Side-chain substitutions in a minibinder against a DUF1971 protein

The target is a DUF1971 domain-containing protein from Gammaproteobacteria, or possibly one domain of it. Its site combines an exposed strand edge, an adjoining hydrophobic face and the surrounding loops.

Target sequence: MWERHLDKGTQQGVYPRLSVMQGTIIYYAYTDQYSPKPTETLVIKEGEFGVFPPETWHRIEAQTEDTVFNIDFYVDPKILAEG

Starting minibinder, 94 residues: LKYTRDEAAELLARAFVEFLVGLARQLQPEYLEVRIEIGGEVLPIRIPRDGRDDATDLGDVEVTAEAQARRVADALKRVPELKFRATVRVRRRQ

Folding the sequences together gives this model.
């Protein structure tokens, strides 16, 4: 029996942008929560960033013990009511 | 589907905390140490490894994910822009 915790991702209109300040983050995207292999792998090193697509099953690894990163969350203005 | 600014603040805060809970489950730290800056206000929070446990016996430390989302949403409602930055440090037992 294997255990792997995939996150479903954010809903449409909400986007996290992850910037690595120290260490390395690896992002793995999957077709669905049961897929045995990732369809995309992104290595985010110190000084780099990635934007995570919404509604995408994924998992994240921190490659070092002292990983520090920033997360900026944005709302697509298209989902806001006018006013 | 359209959201008022207050509804969007609640949505954003919940999405953020759920994202951190997911990270905690995946990274398996002792906790995630998070420092959130919203409109010049700094909100420190911690997300434990289990992420989804209610802090029923708090002593002087634990705050639930729901309480954290509420704090973030309230802060976002007090500022003009619906965005924020959080700095996350992965804490492992030493």
């Amino acid at each position: 029996m294997w255990e792997r915790h995939l996150d479903k991702g954010t809903q449409q209109g909400v986007y996290p942008r992850l910037s690595v300040m120290q260490g390395t983050i690896i992002y793995y995207a999957y077709t669905d929560q049961y897929s045995p292999k990732p369809t995309e792998t992104l290595v985010i090193k110190e000084g780099e960033f990635g934007v995570f697509p919404p509604e995408t099953w994924h998992r994240i690894e921190a490659q070092t013990e002292d990983t520090v990163f920033n997360i900026d969350f944005y709302v697509d203005p298209k989902i806001l009511a006018e006013g | 589907l359209k959201y008022t600014r207050d509804e969007a603040a609640e949505l954003l805060a919940r999405a953020f905390v759920e994202f951190l809970v997911g990270l905690a489950r995946q990274l398996q730290p002792e906790y995630l140490e998070v420092r959130i800056e919203i409109g010049g206000e700094v909100l420190p929070i911690r997300i434990p490894r289990d992420g989804r446990d209610d802090a029923t016996d708090l002593g002087d430390v634990e705050v639930t994910a729901e309480a954290q989302a509420r704090r973030v949403a309230d802060a976002l409602k007090r500022v003009p822009e619906l965005k924020f930055r959080a700095t996350v440090r992965v804490r492992r037992r030493q």

The binder's third strand pairs with the target backbone from T67 to F73, while its first helix covers target F52, I60, F69, I71 and F73. Its N-terminal loop meets target K78 to A81. Nothing here has been assayed: the structures and all effects on binding are computed. Each variant is built on the template, meaning the best design so far, and compared with it.

1. L23→M/Q26→M, both in the first helix, leaves predicted affinity about the same. M23 covers target I60 and F69 as leucine does. M26 gives up glutamine's hydrogen bonds to the backbone of target H5, H58 and I60, but lies against those residues and D7, which may compensate.

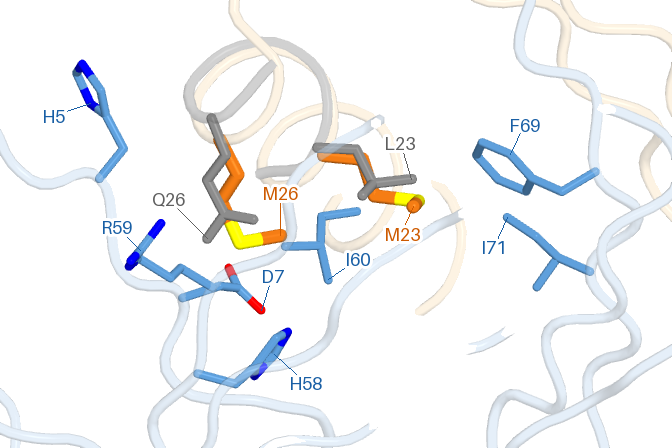
L23→M/Q26→M near target H5, H58, I60 and F69, with old side chains gray, new ones orange and target residues blue. Each close-up shows one of several predicted models, with close polar atoms joined by dashes; the text follows the consensus of the predictions, so the two can differ.

2. With K83→P/T87→S in the third strand, computed binding holds steady. Proline gains contact with target Y74, while serine loses threonine's hydrogen bond to target N70. The effects may cancel, or both may be small.

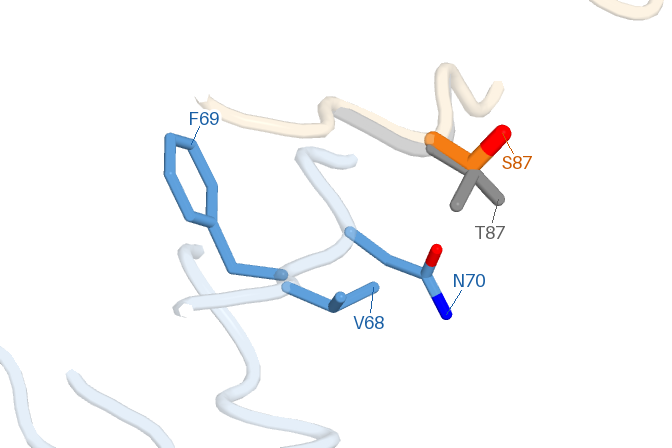
T87→S beside target V68, F69 and N70.

3. Q26→E is expected to hurt. Glutamate forms a salt bridge with target R59 but loses the amide's hydrogen bonds to the target backbone. Since the methionine variant tolerates that loss, the cost may lie in placing a charge against this stretch of backbone.

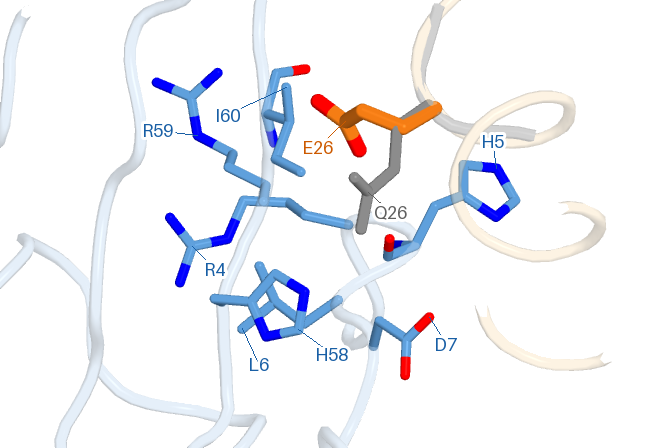
Q26→E among target H5, H58, R59 and I60.

4. L12→F/F19→Y, in the first helix, lowers predicted affinity. F12 adds target V14 to its contacts, and Y19 trades target F52 for D7. Binder L11 meanwhile loses V14, which suggests crowding, though either substitution could be responsible.

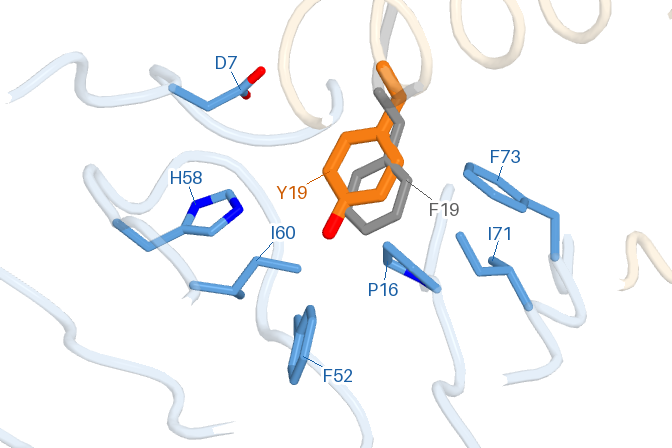
F19→Y with target D7, F52, I71 and F73.

5. A15→S improves the modelled interface and enters the template. Like alanine, this helix serine only grazes target V14 and F73, and it also brushes T10, so local contacts do not explain the gain. Farther away, binder L82 reaches target V75, K83 meets target Y74, and R92 forms a salt bridge with target E65, perhaps reflecting a small shift in seating.

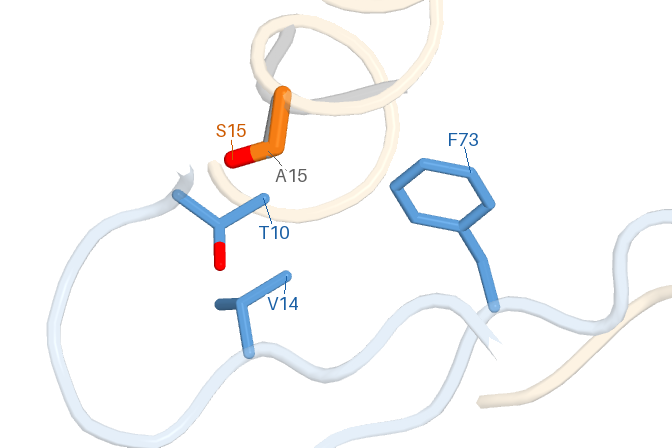
A15→S near target T10, V14 and F73.

6. For L12→Y/Q26→V, computed binding goes down. Tyrosine keeps target V75 but loses F73 and Y74, and valine's side chain cannot make glutamine's hydrogen bonds. Both ends of the helix give something up, and their shares cannot be separated.

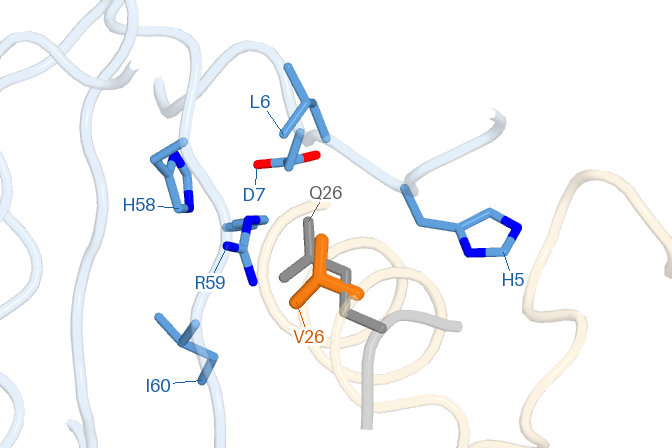
Q26→V beside target H5, L6 and R59.

7. L27→R/R85→L makes predicted affinity fall sharply. At the helix end, arginine abandons leucine's contacts with target I60, E61 and A62. In the strand, L85 stays against target N70 and D72 but cannot form the salt bridge. Losing the hydrophobic contact, the charge pair or both could account for the drop.

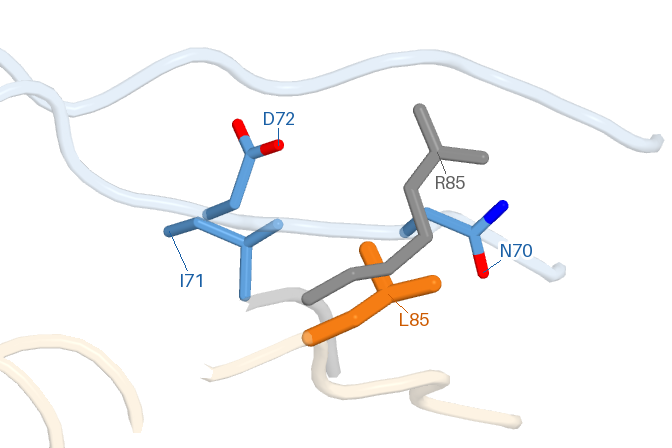
R85→L opposite target N70, I71 and D72.

8. S15→E has little effect on computed binding, so the template keeps serine. Glutamate reaches target T10, Q11 and V14 and hydrogen-bonds to the Q11 backbone. The cost of stripping water from a carboxylate may offset those contacts.

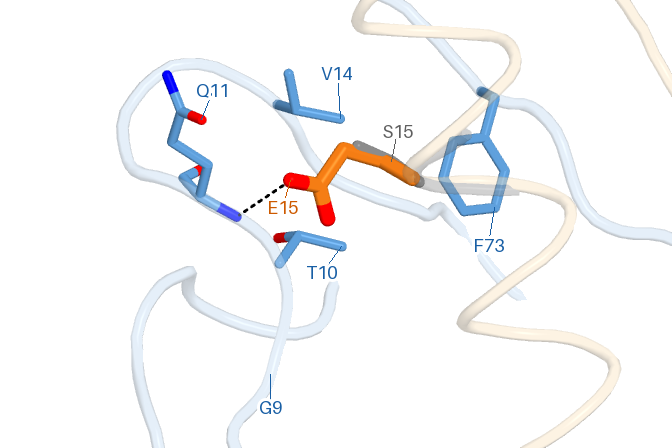
S15→E near target T10, Q11 and V14.

9. After R89→Y/V90→E, the modelled interface is about as good as before. Tyrosine takes over arginine's contact with target V68, while E90 loses the backbone hydrogen bond to target T67. This end of the strand pairing appears forgiving.

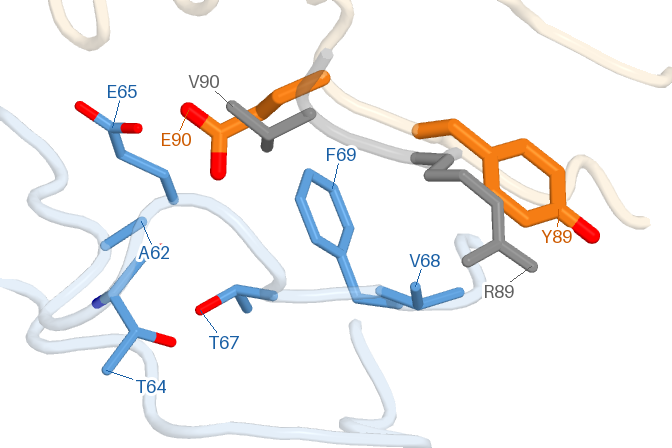
R89→Y/V90→E alongside target E65, T67 and V68.

10. F16→A/R85→Y raises predicted affinity, and both substitutions join the template. In the helix, A16 still touches target F73, and neighbouring S15 now hydrogen-bonds to the backbone of target Q11. Y85 lies over target N70 and D72 without the salt bridge, but also without a like charge near target R17. A closer-seated helix or reduced repulsion could explain the gain; neither substitution is tested alone.

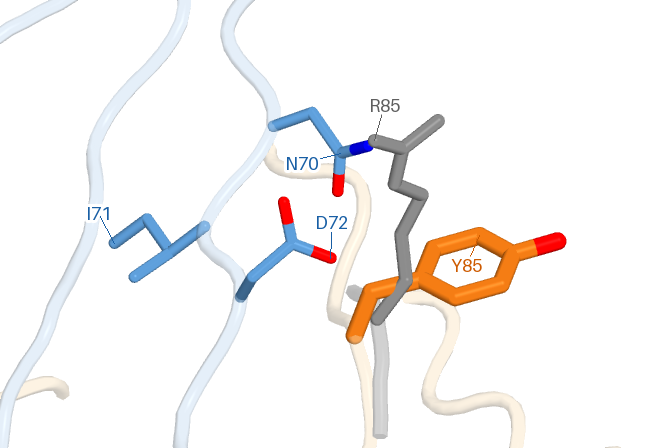
R85→Y opposite target N70, I71 and D72.

11. F19→Y, now on its own, leaves predicted affinity essentially unchanged. The ring loses target F52 but keeps T10, P16, H58, I71 and F73, while binder Q26 loses its hydrogen bonds to target H5 and H58. This points toward F12 as the liability in variant 4, although the template has since changed.

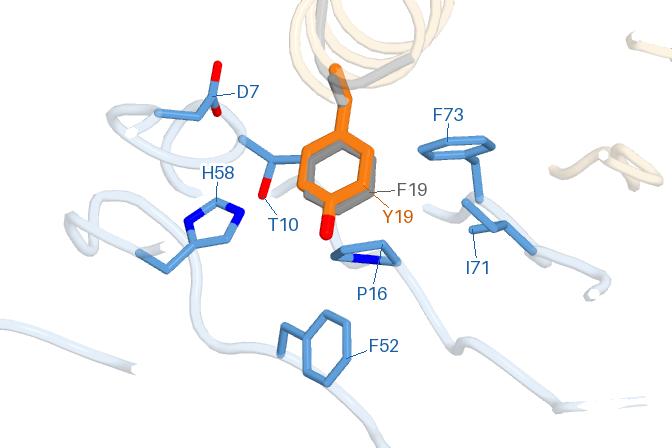
F19→Y among target T10, P16, F52, H58, I71 and F73.

12. With F19→D, the modelled interface deteriorates. Aspartate retains target T10 and F73 but loses P16, F52, H58 and I71, and it brings a negative charge close to target D7. Taken with the tolerated tyrosine, this suggests a pocket suited to a large neutral ring.

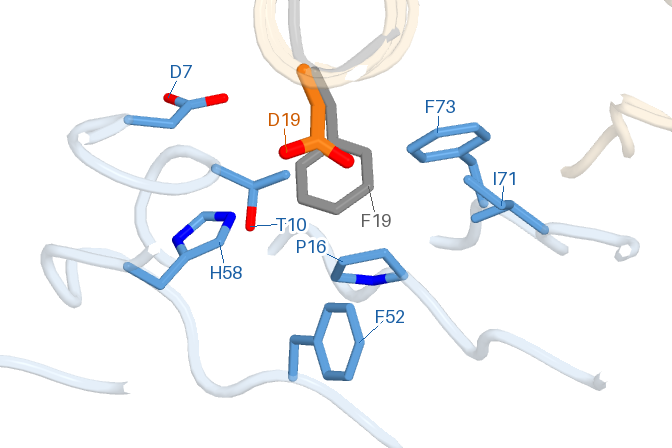
F19→D with target D7, T10, F52 and F73.

13. L1→P/V88→R is expected to hurt badly. The binder's first residue only skims target I79 either way. In the strand, R88 loses both the backbone hydrogen bond and the packing that valine makes with target F69. A long charged side chain disrupting the pairing is the likelier cause, though it is not isolated.

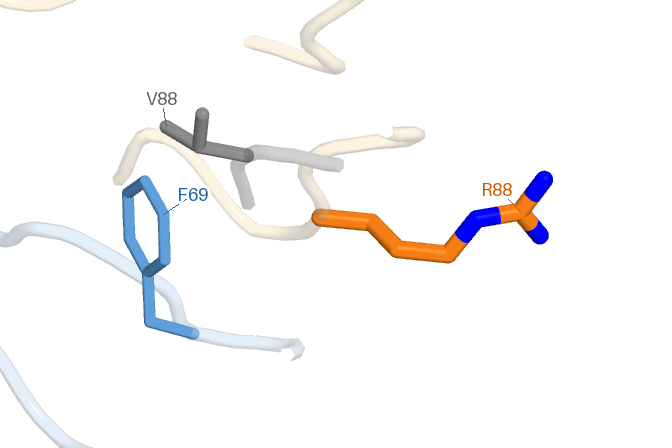
V88→R near target F69, with the old binder laid onto the new pose.

14. Y3→L/S15→F sends computed binding steeply down. In the N-terminal loop, L3 preserves the backbone hydrogen bonds to target I79 and A81 but loses tyrosine's packing against I79. F15 touches target T10 and Q11 while giving up V14 and the Q11 hydrogen bond. The ring may be too bulky for this target loop, but position 3 could matter as much.

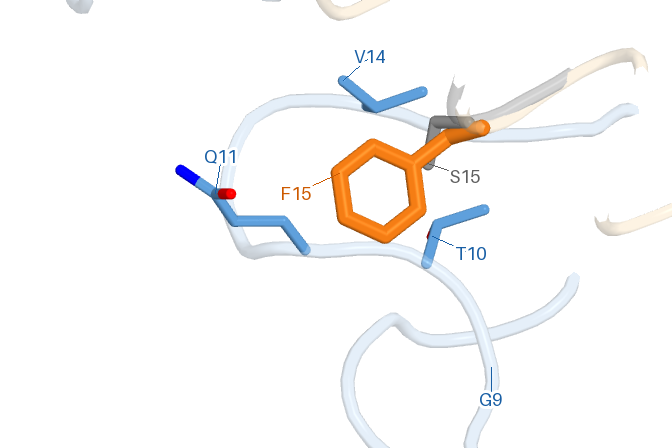
S15→F beside target T10, Q11 and V14.

15. With L12→R/A16→S, predicted affinity falls a long way. Arginine hydrogen-bonds to the backbone of target F73 but loses Y74, and S16 stays against F73. Binder L20 and L82 also lose contact with target F73 and V75, respectively. Added polarity probably suits this hydrophobic patch poorly.

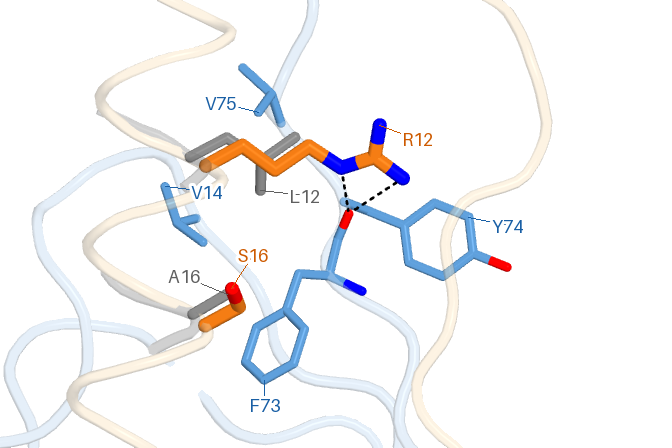
L12→R/A16→S over target V14, F73, Y74 and V75.

16. A86→L, in the middle of the third strand, brings computed binding down. Leucine keeps the backbone hydrogen bond to target I71 and adds contact with F73, but binder S15 loses target Q11 and binder L12 loses target Y74. The extra bulk seems to displace the helix.

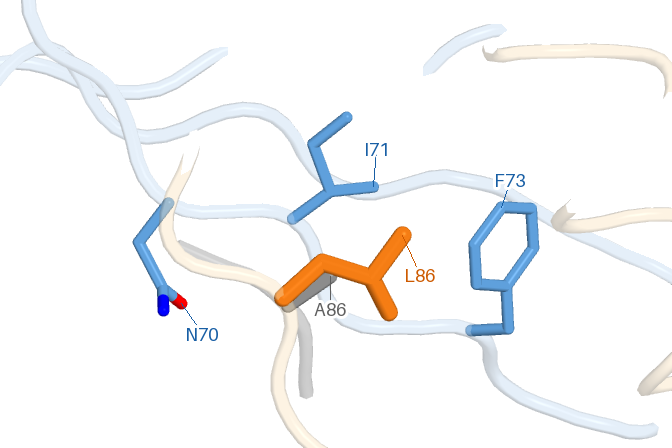
A86→L beside target N70, I71 and F73.

17. Under L12→I/L82→D, the modelled interface deteriorates severely. Isoleucine holds target F73 and V75 but not Y74. In the loop before the third strand, D82 loses leucine's contacts with target V75 and L80 and finds no lasting partner. That charge is the more drastic change and the likelier cause, though I12 may contribute.

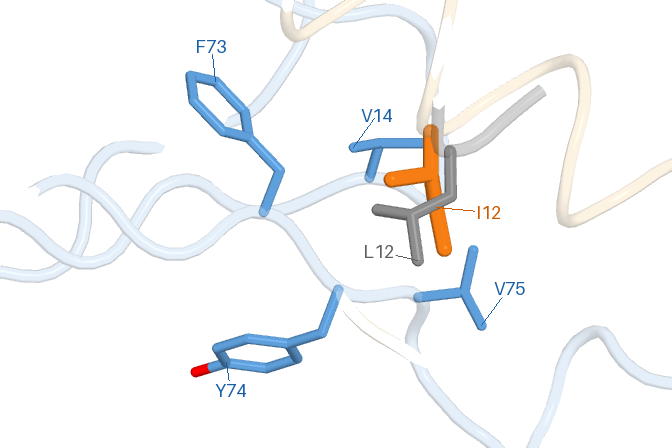
L12→I with target V14, F73, Y74 and V75.

18. D53→V/Y85→R is expected to help, and both substitutions are kept. The restored arginine regains its salt bridge with target D72, and binder V90 again pairs with the backbone of target T67. Loop position 53 has no persistent target contact before or after. The salt bridge is a plausible explanation, but an indirect effect of valine cannot be excluded.

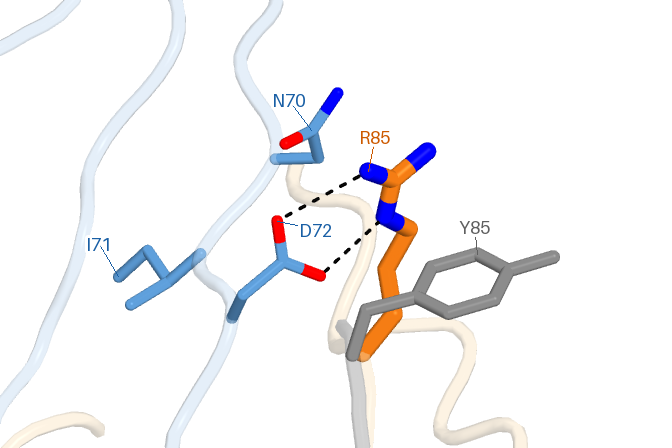
Y85→R opposite target N70, I71 and D72.

Variant 18 is the best design overall, with a confidently modelled interface and predicted binding far better than at the start. Its net change is A15→S/F16→A/D53→V, since position 85 has returned to arginine.

Final sequence: LKYTRDEAAELLARSAVEFLVGLARQLQPEYLEVRIEIGGEVLPIRIPRDGRVDATDLGDVEVTAEAQARRVADALKRVPELKFRATVRVRRRQ

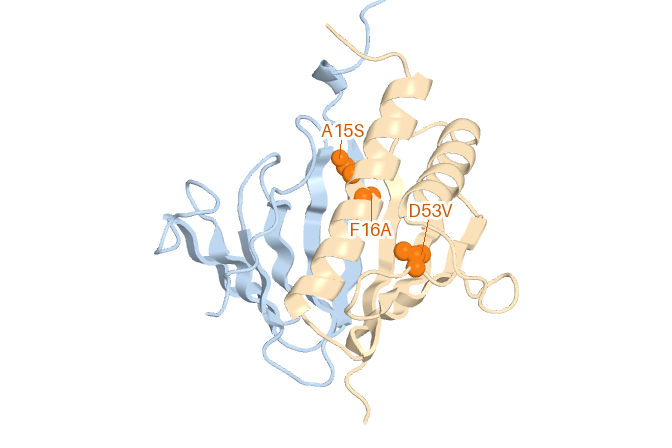
The final complex, with the target pale blue, the binder pale orange and the side chains of A15→S/F16→A/D53→V as orange spheres.

The predictions favor a binder that pairs with the target's strand edge through positions 84, 86 and 88 and covers the adjoining face with nonpolar side chains. On the binder, that means an aromatic ring at 19, leucines at 12, 27 and 82, leucine or perhaps methionine at 23, and tyrosine at 3 against target I79. Compact residues are favored where the helix and strand approach the target: serine at 15, alanine at 16 and 86, and valine at 88. Polar side chains fit where they have partners, with Q26 facing the target backbone and R85 facing target D72, while binder positions 83, 87, 89 and 90 appear tolerant.

The predictions argue against acidic residues at 19 or 26 and extra bulk at 86. On the less direct evidence of paired substitutions, they also disfavor charges at 12, 27, 82 or 88 and aromatic rings at 12 or 15.